User: The target is an SRPBCC family protein from Catenulispora rubra, possibly just one domain of it.

Target sequence: MPTIHLTETTTATPEQFLAGLTDFGPGRQELFGNSSDKYLKVHETGPTSADVTEGSNGIWERLKYDWSDPRHVTMTTIDSNTWGGRSGHTYTLTPQADGTTQLTVDVVREGKNFKGKAVGLLVGSIGKGVLRKALKNTIKAVEARNRPHGDTA

Starting binder: MTLEELKALREYLFNKMVPILQEPTKYIYTMSDKSFMAHHNRFMELDVIFKKVEKQIAEIEAALQ

Predicted structure:
């Protein structure tokens, strides 16, 4: 069962990054490449929870989000055409003494069928590199969203 | 190979391997099983090389500490 563990640092506060993670409006795909607007469906939201379908590139999953602890966002895969079992994501947002935030991301992928199992093995190969690039792009987008308006000049 | 050359090779392999993974994933449920496995096997051949390059880079960087 492949598990990916990533650590990155951002100048965004935990609150700023959480706002990005939990923004299920149009344009979410600009923050998260695996959440294409064509797949995005919001089934239910609460003050610290969401039930959404997300996907891209032929693979979709229904995720139950829980951020009752705003420093620990869990995203449990409750249905998917590819992923099953204990599949899901966890983001841990840890403020640092220097004013930055450490992001720890854990991803579990359990394939539910023959092709899902094969893709799960490949995720364990270059998937960490692919996911790290995606996370760095997410970080840049969140940071840009939270900069003073000098960007338009 | 130098560290610089190994890092360049790693980047080349990564950029070559990503589309080989992504294309069959996009068609995962419309592609035949035979075609899917052919793409998977091609990816695995490159992955052997990629893992060796990553190991060599790690060994050289550890030696430079």
């Amino acid at each position: 069962m492949p598990t990916i563990h990533l650590t990155e640092t951002t100048t965004a506060t935990p609150e700023q990054f959480l706002a990005g993670l939990t923004d299920f409006g149009p344009g979410r795909q600009e923050l998260f490449g695996n959440s294409s607007d064509k797949y995005l469906k919001v089934h239910e939201t609460g003050p610290t929870s969401a039930d959404v379908t997300e996907g891209s590139n032929g693979i979709w999953e229904r995720l139950k989000y829980d951020w009752s602890d705003p420093r620990h966002v869990t995203m449990t895969t409750i249905d998917s055409n590819t992923w099953g079992g204990r599949s899901g994501h966890t983001y841990t947002l840890t403020p640092q003494a220097d004013g930055t935030t450490q992001l720890t991301v854990d991803v579990v992928r359990e394939g539910k069928n023959f092709k899902g199992k094969a893709v799960g093995l490949l995720v364990g190969s270059i998937g960490k590199g692919v996911l790290r690039k995606a996370l760095k792009n997410t970080i840049k987008a969140v940071e840009a969203r939270n900069r003073p308006h000098g960007d338009t000049a | 190979m130098t560290l610089e050359e190994l890092k360049a090779l790693r980047e080349y392999l990564f950029n070559k391997m990503v589309p080989i993974l992504q294309e069959p994933t996009k068609y995962i449920y419309t592609m035949s099983d035979k075609s899917f496995m052919a793409h998977h096997n091609r990816f695995m051949e490159l992955d052997v090389i990629f893992k060796k390059v990553e190991k060599q880079i790690a060994e050289i960087e550890a030696a430079l500490q």

How does this 65-residue minibinder sit?

Model: Its two helices lay mostly hydrophobic side chains along the target's helical stretch from Phe114 to Lys133. The loop between them reaches the target's Ile59, Asn81, Thr82, Asn113 and Lys115. Every structure and binding effect described here is computed, not measured.

User: What happens with K26Q and D47H together?

Model: The modelled interaction gets weaker. The binder's Lys26, in the first helix, grazes the target's Asn57, while Asp47, in the second, hydrogen-bonds to the target's Ser125. The variant has no reliable placement, and either substitution could be responsible. The starting design remains the reference, the best so far.

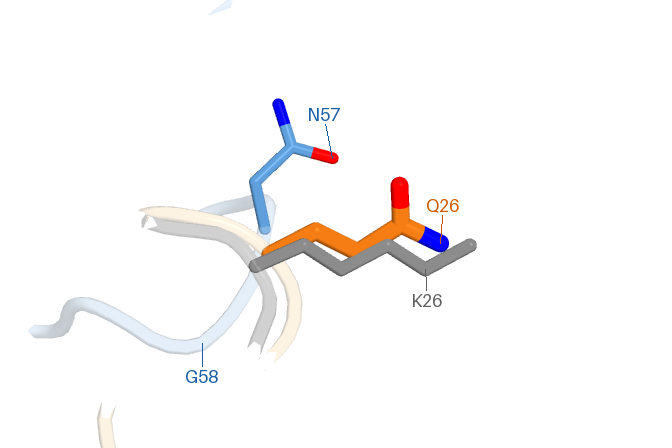
K26Q beside the target's Asn57 and Gly58, with the old side chain gray, the new one orange and target residues blue. These views use one predicted model apiece and draw its polar contacts as dashes; only those that persist from model to model count as bonds in the text.

User: What about H40F, in the second helix?

Model: The predicted interaction is essentially unchanged. His40 rests on the target's Ala118, and phenylalanine also reaches Leu121 and Leu122. Elsewhere, the binder's Glu11 gains a salt bridge to the target's Lys133, while its Asp33 leaves the target's Phe114. The substitution is not kept.

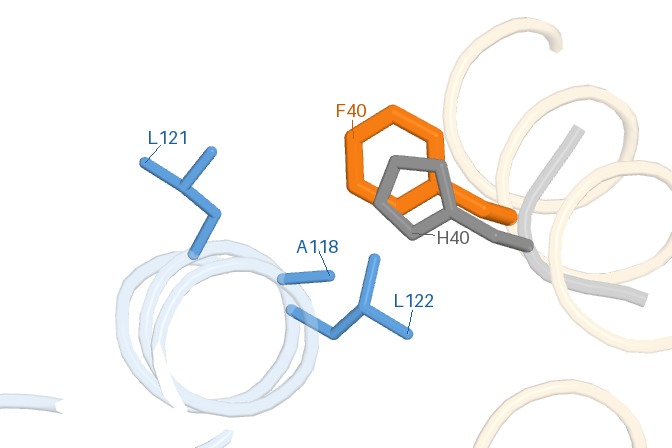
H40F with the target's Ala118, Leu121 and Leu122.

User: And F14I with K26E?

Model: This pair weakens the modelled interaction. In the binder's first helix, Phe14 covers the target's Ile126, Gly129, Val130 and Lys133. Isoleucine may fill that space poorly, but the charge reversal at position 26 could also matter, and the variant's position is too uncertain to tell.

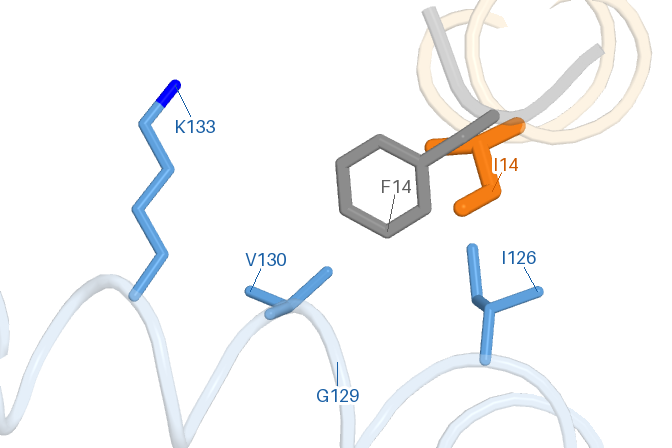
F14I with the target's Ile126, Gly129, Val130 and Lys133.

User: What does E54K do?

Model: Predicted binding stays about level. Glu54, late in the binder's second helix, has no lasting contact, and lysine only brushes the target's Ser125. The reference stays as it is.

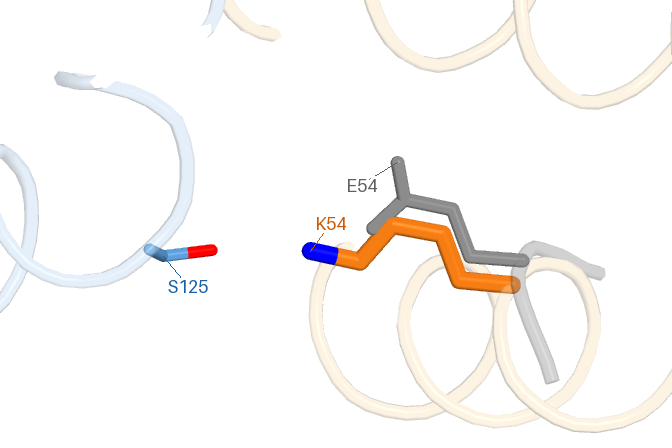
E54K near the target's Ser125.

User: How does F36T fare?

Model: The modelled interaction is weaker. Phe36, early in the binder's second helix, lies against the target's Phe114, Lys115, Ala118 and Val119. Small, polar threonine probably cannot cover that patch, and no dependable arrangement emerges.

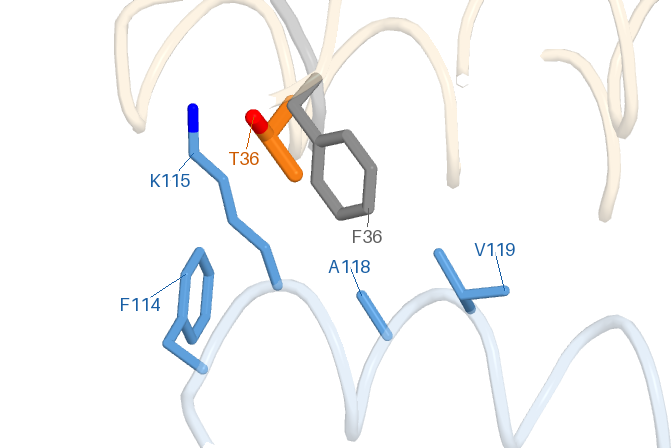
F36T with the target's Phe114, Lys115, Ala118 and Val119.

User: What about D47Q?

Model: It weakens the predicted interaction. The binder's Asp47 hydrogen-bonds to the target's Ser125, whereas the glutamine variant cannot be placed with confidence. Glutamine can hydrogen-bond too, so aspartate's shorter reach or its charge may be what counts.

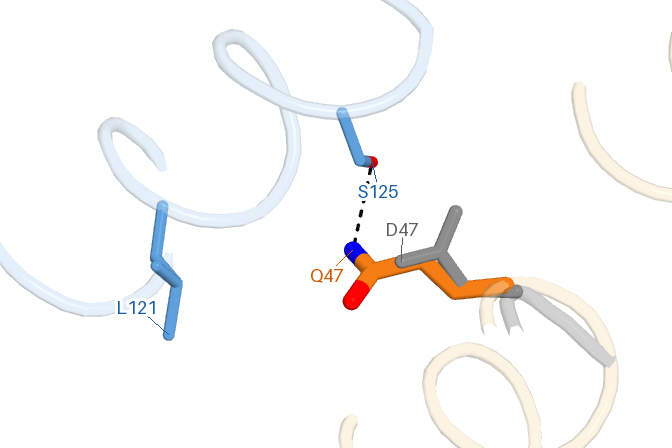
D47Q with the target's Leu121 and Ser125.

User: Suppose E11T comes with I28V.

Model: The computed interaction weakens. The binder's Glu11, in the first helix, has no steady partner in the reference. Its loop residue Ile28 packs against the target's Ile59 and Lys115, and bonds to Lys115 through its backbone. Shorter valine may loosen that fit, but the pose is uncertain and the two effects cannot be separated.

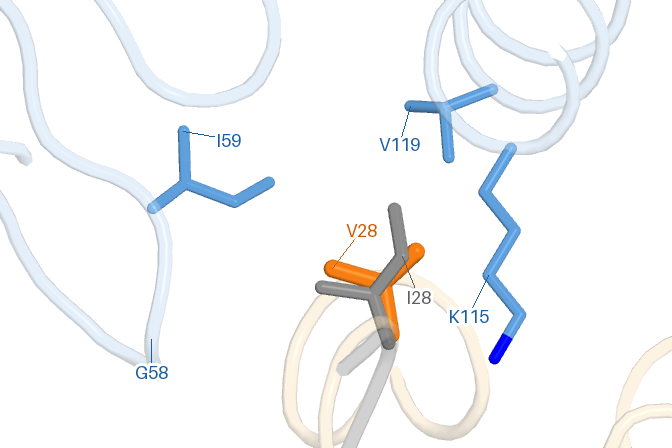
I28V with the target's Gly58, Ile59, Lys115 and Val119.

User: And P24V with E54K?

Model: The modelled interaction gets stronger, making this the new reference. Pro24, late in the binder's first helix, has no stable contact, but valine meets the target's Leu122. Lys54 again just skims the target's Ser125. Since E54K alone changes little, P24V is the likelier cause, though it is not tried alone.

The binder's Leu21 and Ile28 also pick up the target's Val123 and Val119, respectively, and the Glu11 salt bridge forms. Meanwhile the binder's Tyr29 and Met31 lose hydrogen bonds to the target's Asn113 and Lys115, and Asp33 leaves the target's Phe114.

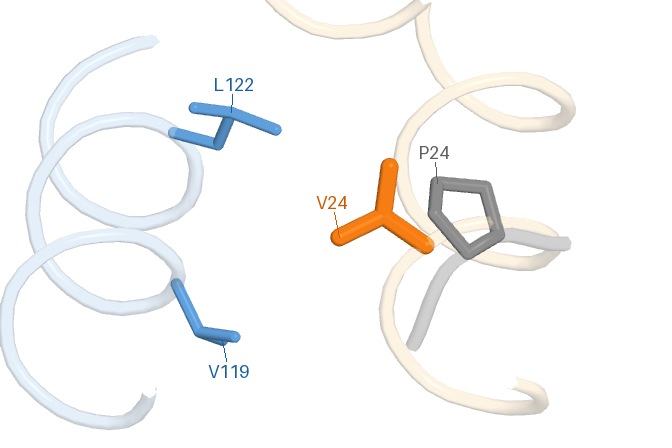
P24V with the target's Val119 and Leu122.

User: What does L21P do to that reference?

Model: Weaker binding is predicted, with no trustworthy pose. The binder's Leu21 nestles against the target's Leu122, Val123 and Ile126. Proline offers less hydrophobic reach and lacks the backbone hydrogen a helix needs, so it may harm both packing and fold.

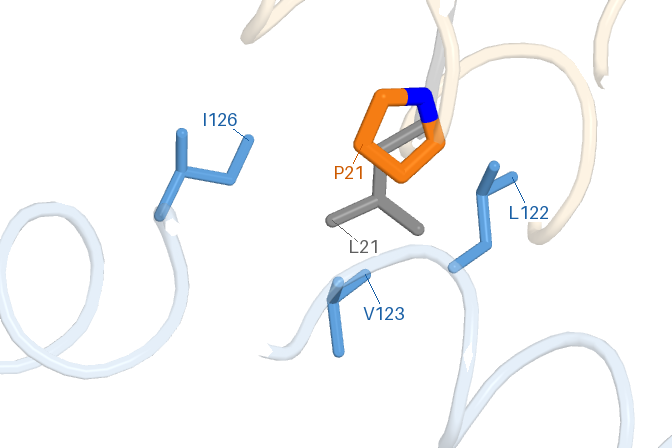
L21P with the target's Leu122, Val123 and Ile126.

User: How about Y29W and M44E?

Model: Together they make the modelled interaction weaker. In the binder's loop, Tyr29 hydrogen-bonds to the target's Thr82 and the backbone of Asn81, and packs against Asn81 and Lys115. Tryptophan, lacking the hydroxyl, keeps only the Asn81 packing. In the second helix, Met44's faint touch on the target's Leu122 disappears with glutamate. The lost hydrogen bonds are a plausible cause, but neither substitution is isolated.

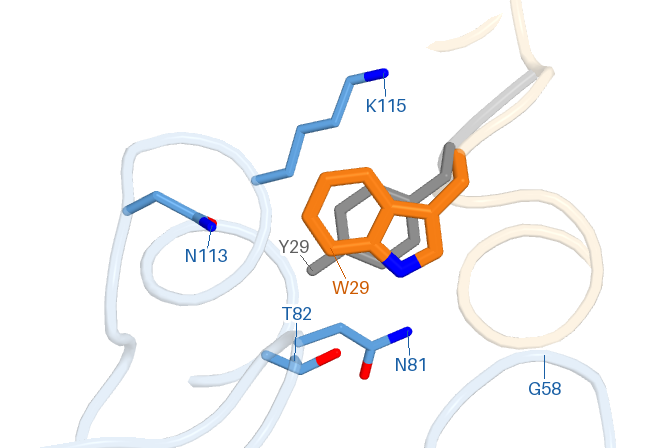
Y29W with the target's Gly58, Asn81, Thr82, Asn113 and Lys115.

User: What happens with S35D?

Model: The modelled interaction becomes much stronger, and this design takes over as the reference. Neither serine nor aspartate makes a steady target contact here, so the effect looks indirect. The binder's Tyr29 regains its bond to the target's Asn113, Asp33 forms a salt bridge with the target's Lys115, and Phe36 packs against that lysine. Val24 loses the target's Leu122.

Aspartate often stabilizes the start of a helix, and may steady the second helix and neighboring loop. Its charge may also suit Lys115 from a distance.

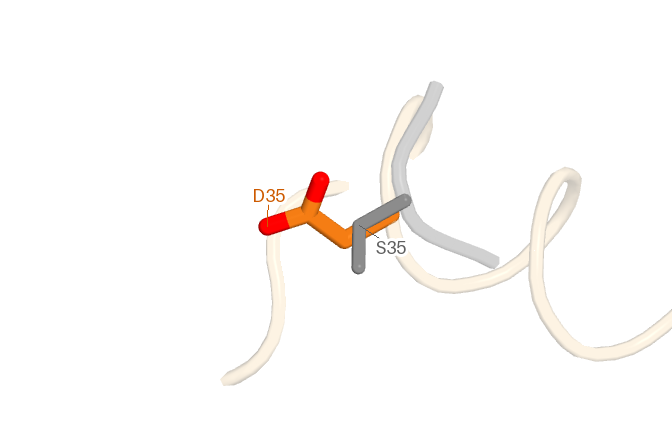
S35D, with no target residue close enough to be drawn.

User: And T25N with F36Q?

Model: The predicted interaction weakens. At the end of the binder's first helix, asparagine keeps Thr25's contact with the target's Ile59. Gln36 hydrogen-bonds to the target's Lys115 but gives up phenylalanine's packing on Lys115, Ala118 and Val119. Val24 regains the target's Leu122. Taken with F36T, this suggests position 36 needs hydrophobic bulk, although T25N may contribute.

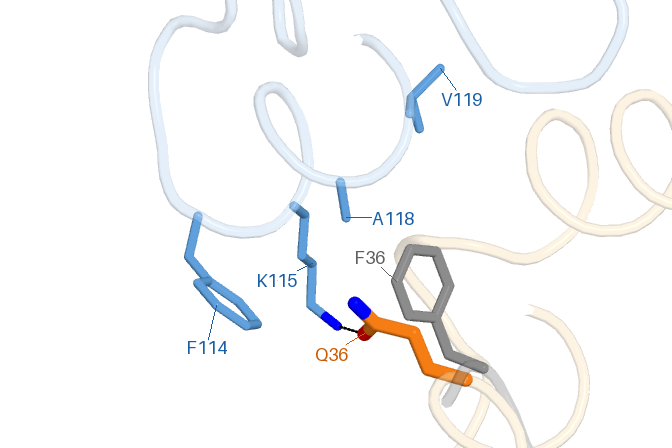
F36Q with the target's Phe114, Lys115, Ala118 and Val119.

User: What does H40F do on the current reference?

Model: It strengthens the modelled interaction and is carried forward. His40 here touches the target's Ala118 and Leu122, and phenylalanine adds Leu121. The binder's Met31 also recovers its backbone hydrogen bond to the target's Lys115. A nonpolar ring suits this patch, yet it reaches the same residues in the starting design without benefit. Its value apparently depends on the intervening substitutions, for reasons the contacts leave unclear.

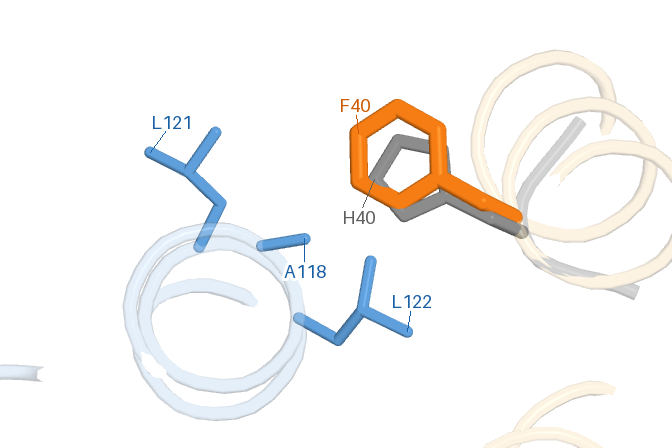
H40F with the target's Ala118, Leu121 and Leu122.

User: What about T25I with I28V?

Model: The modelled interaction gets far weaker. The binder's Ile25 still touches the target's Ile59, but Val28 loses it, keeping only its packing and backbone bond with Lys115. The binder's Met31 loses its hydrogen bond, and Phe36 and Met37 leave the target's Val119 and Phe114, respectively, although Val24 returns to the target's Leu122. Both pairs containing I28V weaken predicted binding, which casts suspicion on valine without isolating it.

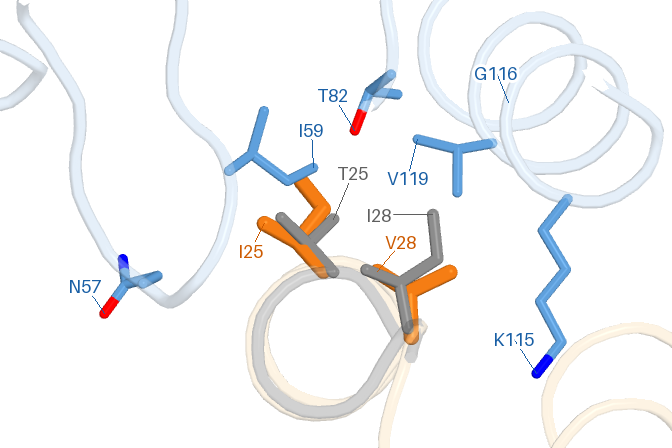
I28V and T25I with the target's Asn57, Ile59, Thr82, Lys115, Gly116 and Val119.

User: And L21V?

Model: Predicted binding weakens sharply. Valine keeps the target's Leu122 and Ile126 but misses Val123. Farther away, the binder's Tyr29, Phe36 and Met37 lose the target's Asn113, Val119 and Phe114, respectively. As with proline, shorter reach and a poorer fit to a helix may unsettle the wider interface.

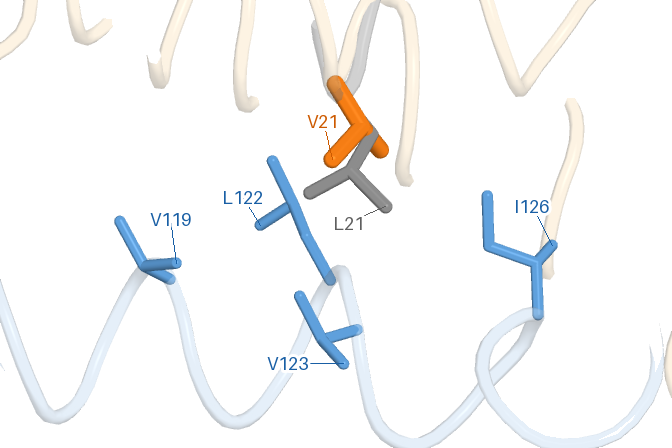
L21V with the target's Val119, Leu122, Val123 and Ile126.

User: What does F50E do?

Model: It leaves the modelled interaction weaker. Phe50, in the binder's second helix, rests on the target's Ile126, while glutamate finds no lasting contact. A charged side chain is probably a poor partner for that hydrophobic surface. The reference is unchanged.

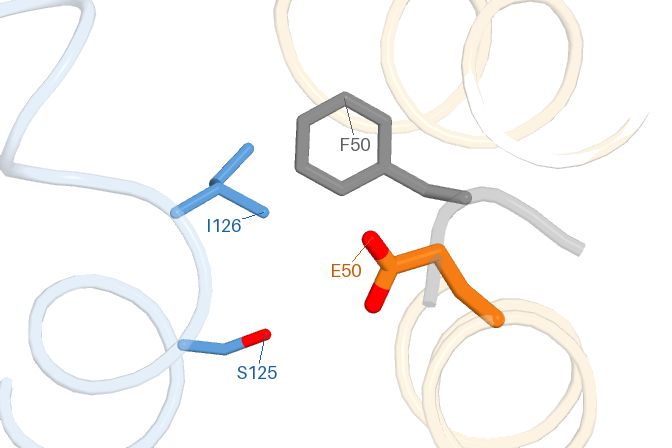
F50E with the target's Ser125 and Ile126.

User: Which design comes out best overall?

Model: The one carrying P24V, S35D, H40F and E54K. Its modelled interaction is far stronger than the starting design's, and its interface is predicted with confidence.

Final binder: MTLEELKALREYLFNKMVPILQEVTKYIYTMSDKDFMAHFNRFMELDVIFKKVKKQIAEIEAALQ

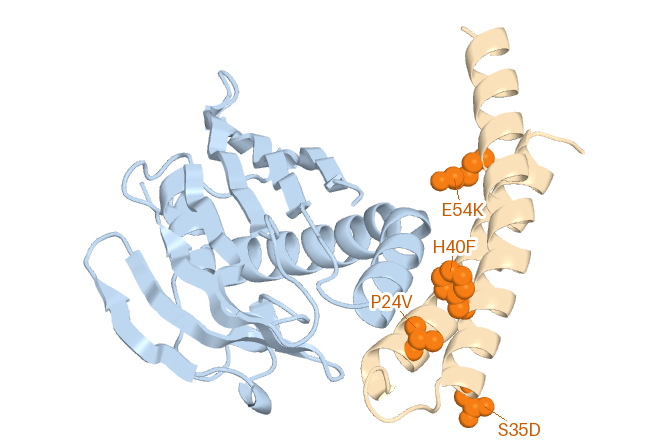
The whole final complex, with the target pale blue, the binder pale orange and side chains that differ from the start as orange spheres.

User: So what does this target want from a binder?

Model: The predictions favor large hydrophobic side chains along the target's helical stretch. The binder's Phe14, Met17, Val18, Leu21, Phe43 and Phe50 surround the target's Ile126, while Phe36, Met37 and Phe40 cover the patch from the target's Phe114 to Leu122. The evidence is most direct for leucine at 21 and phenylalanine at 36, 50 and, depending on context, 40.

In the loop, they favor Ile28 against the target's Ile59 and Tyr29 bonding to its Asn81, Thr82 and Asn113, though both are varied only in paired substitutions. The binder's Asp33 pairs with the target's Lys115, Glu11 with Lys133, and Asp47 with Ser125. Aspartate at binder position 35 is strongly favored despite making no steady contact, and Val24 probably helps.

The predictions argue against shortening the hydrophobic anchors, making them polar or charged, putting proline at position 21, or replacing Asp47 with glutamine.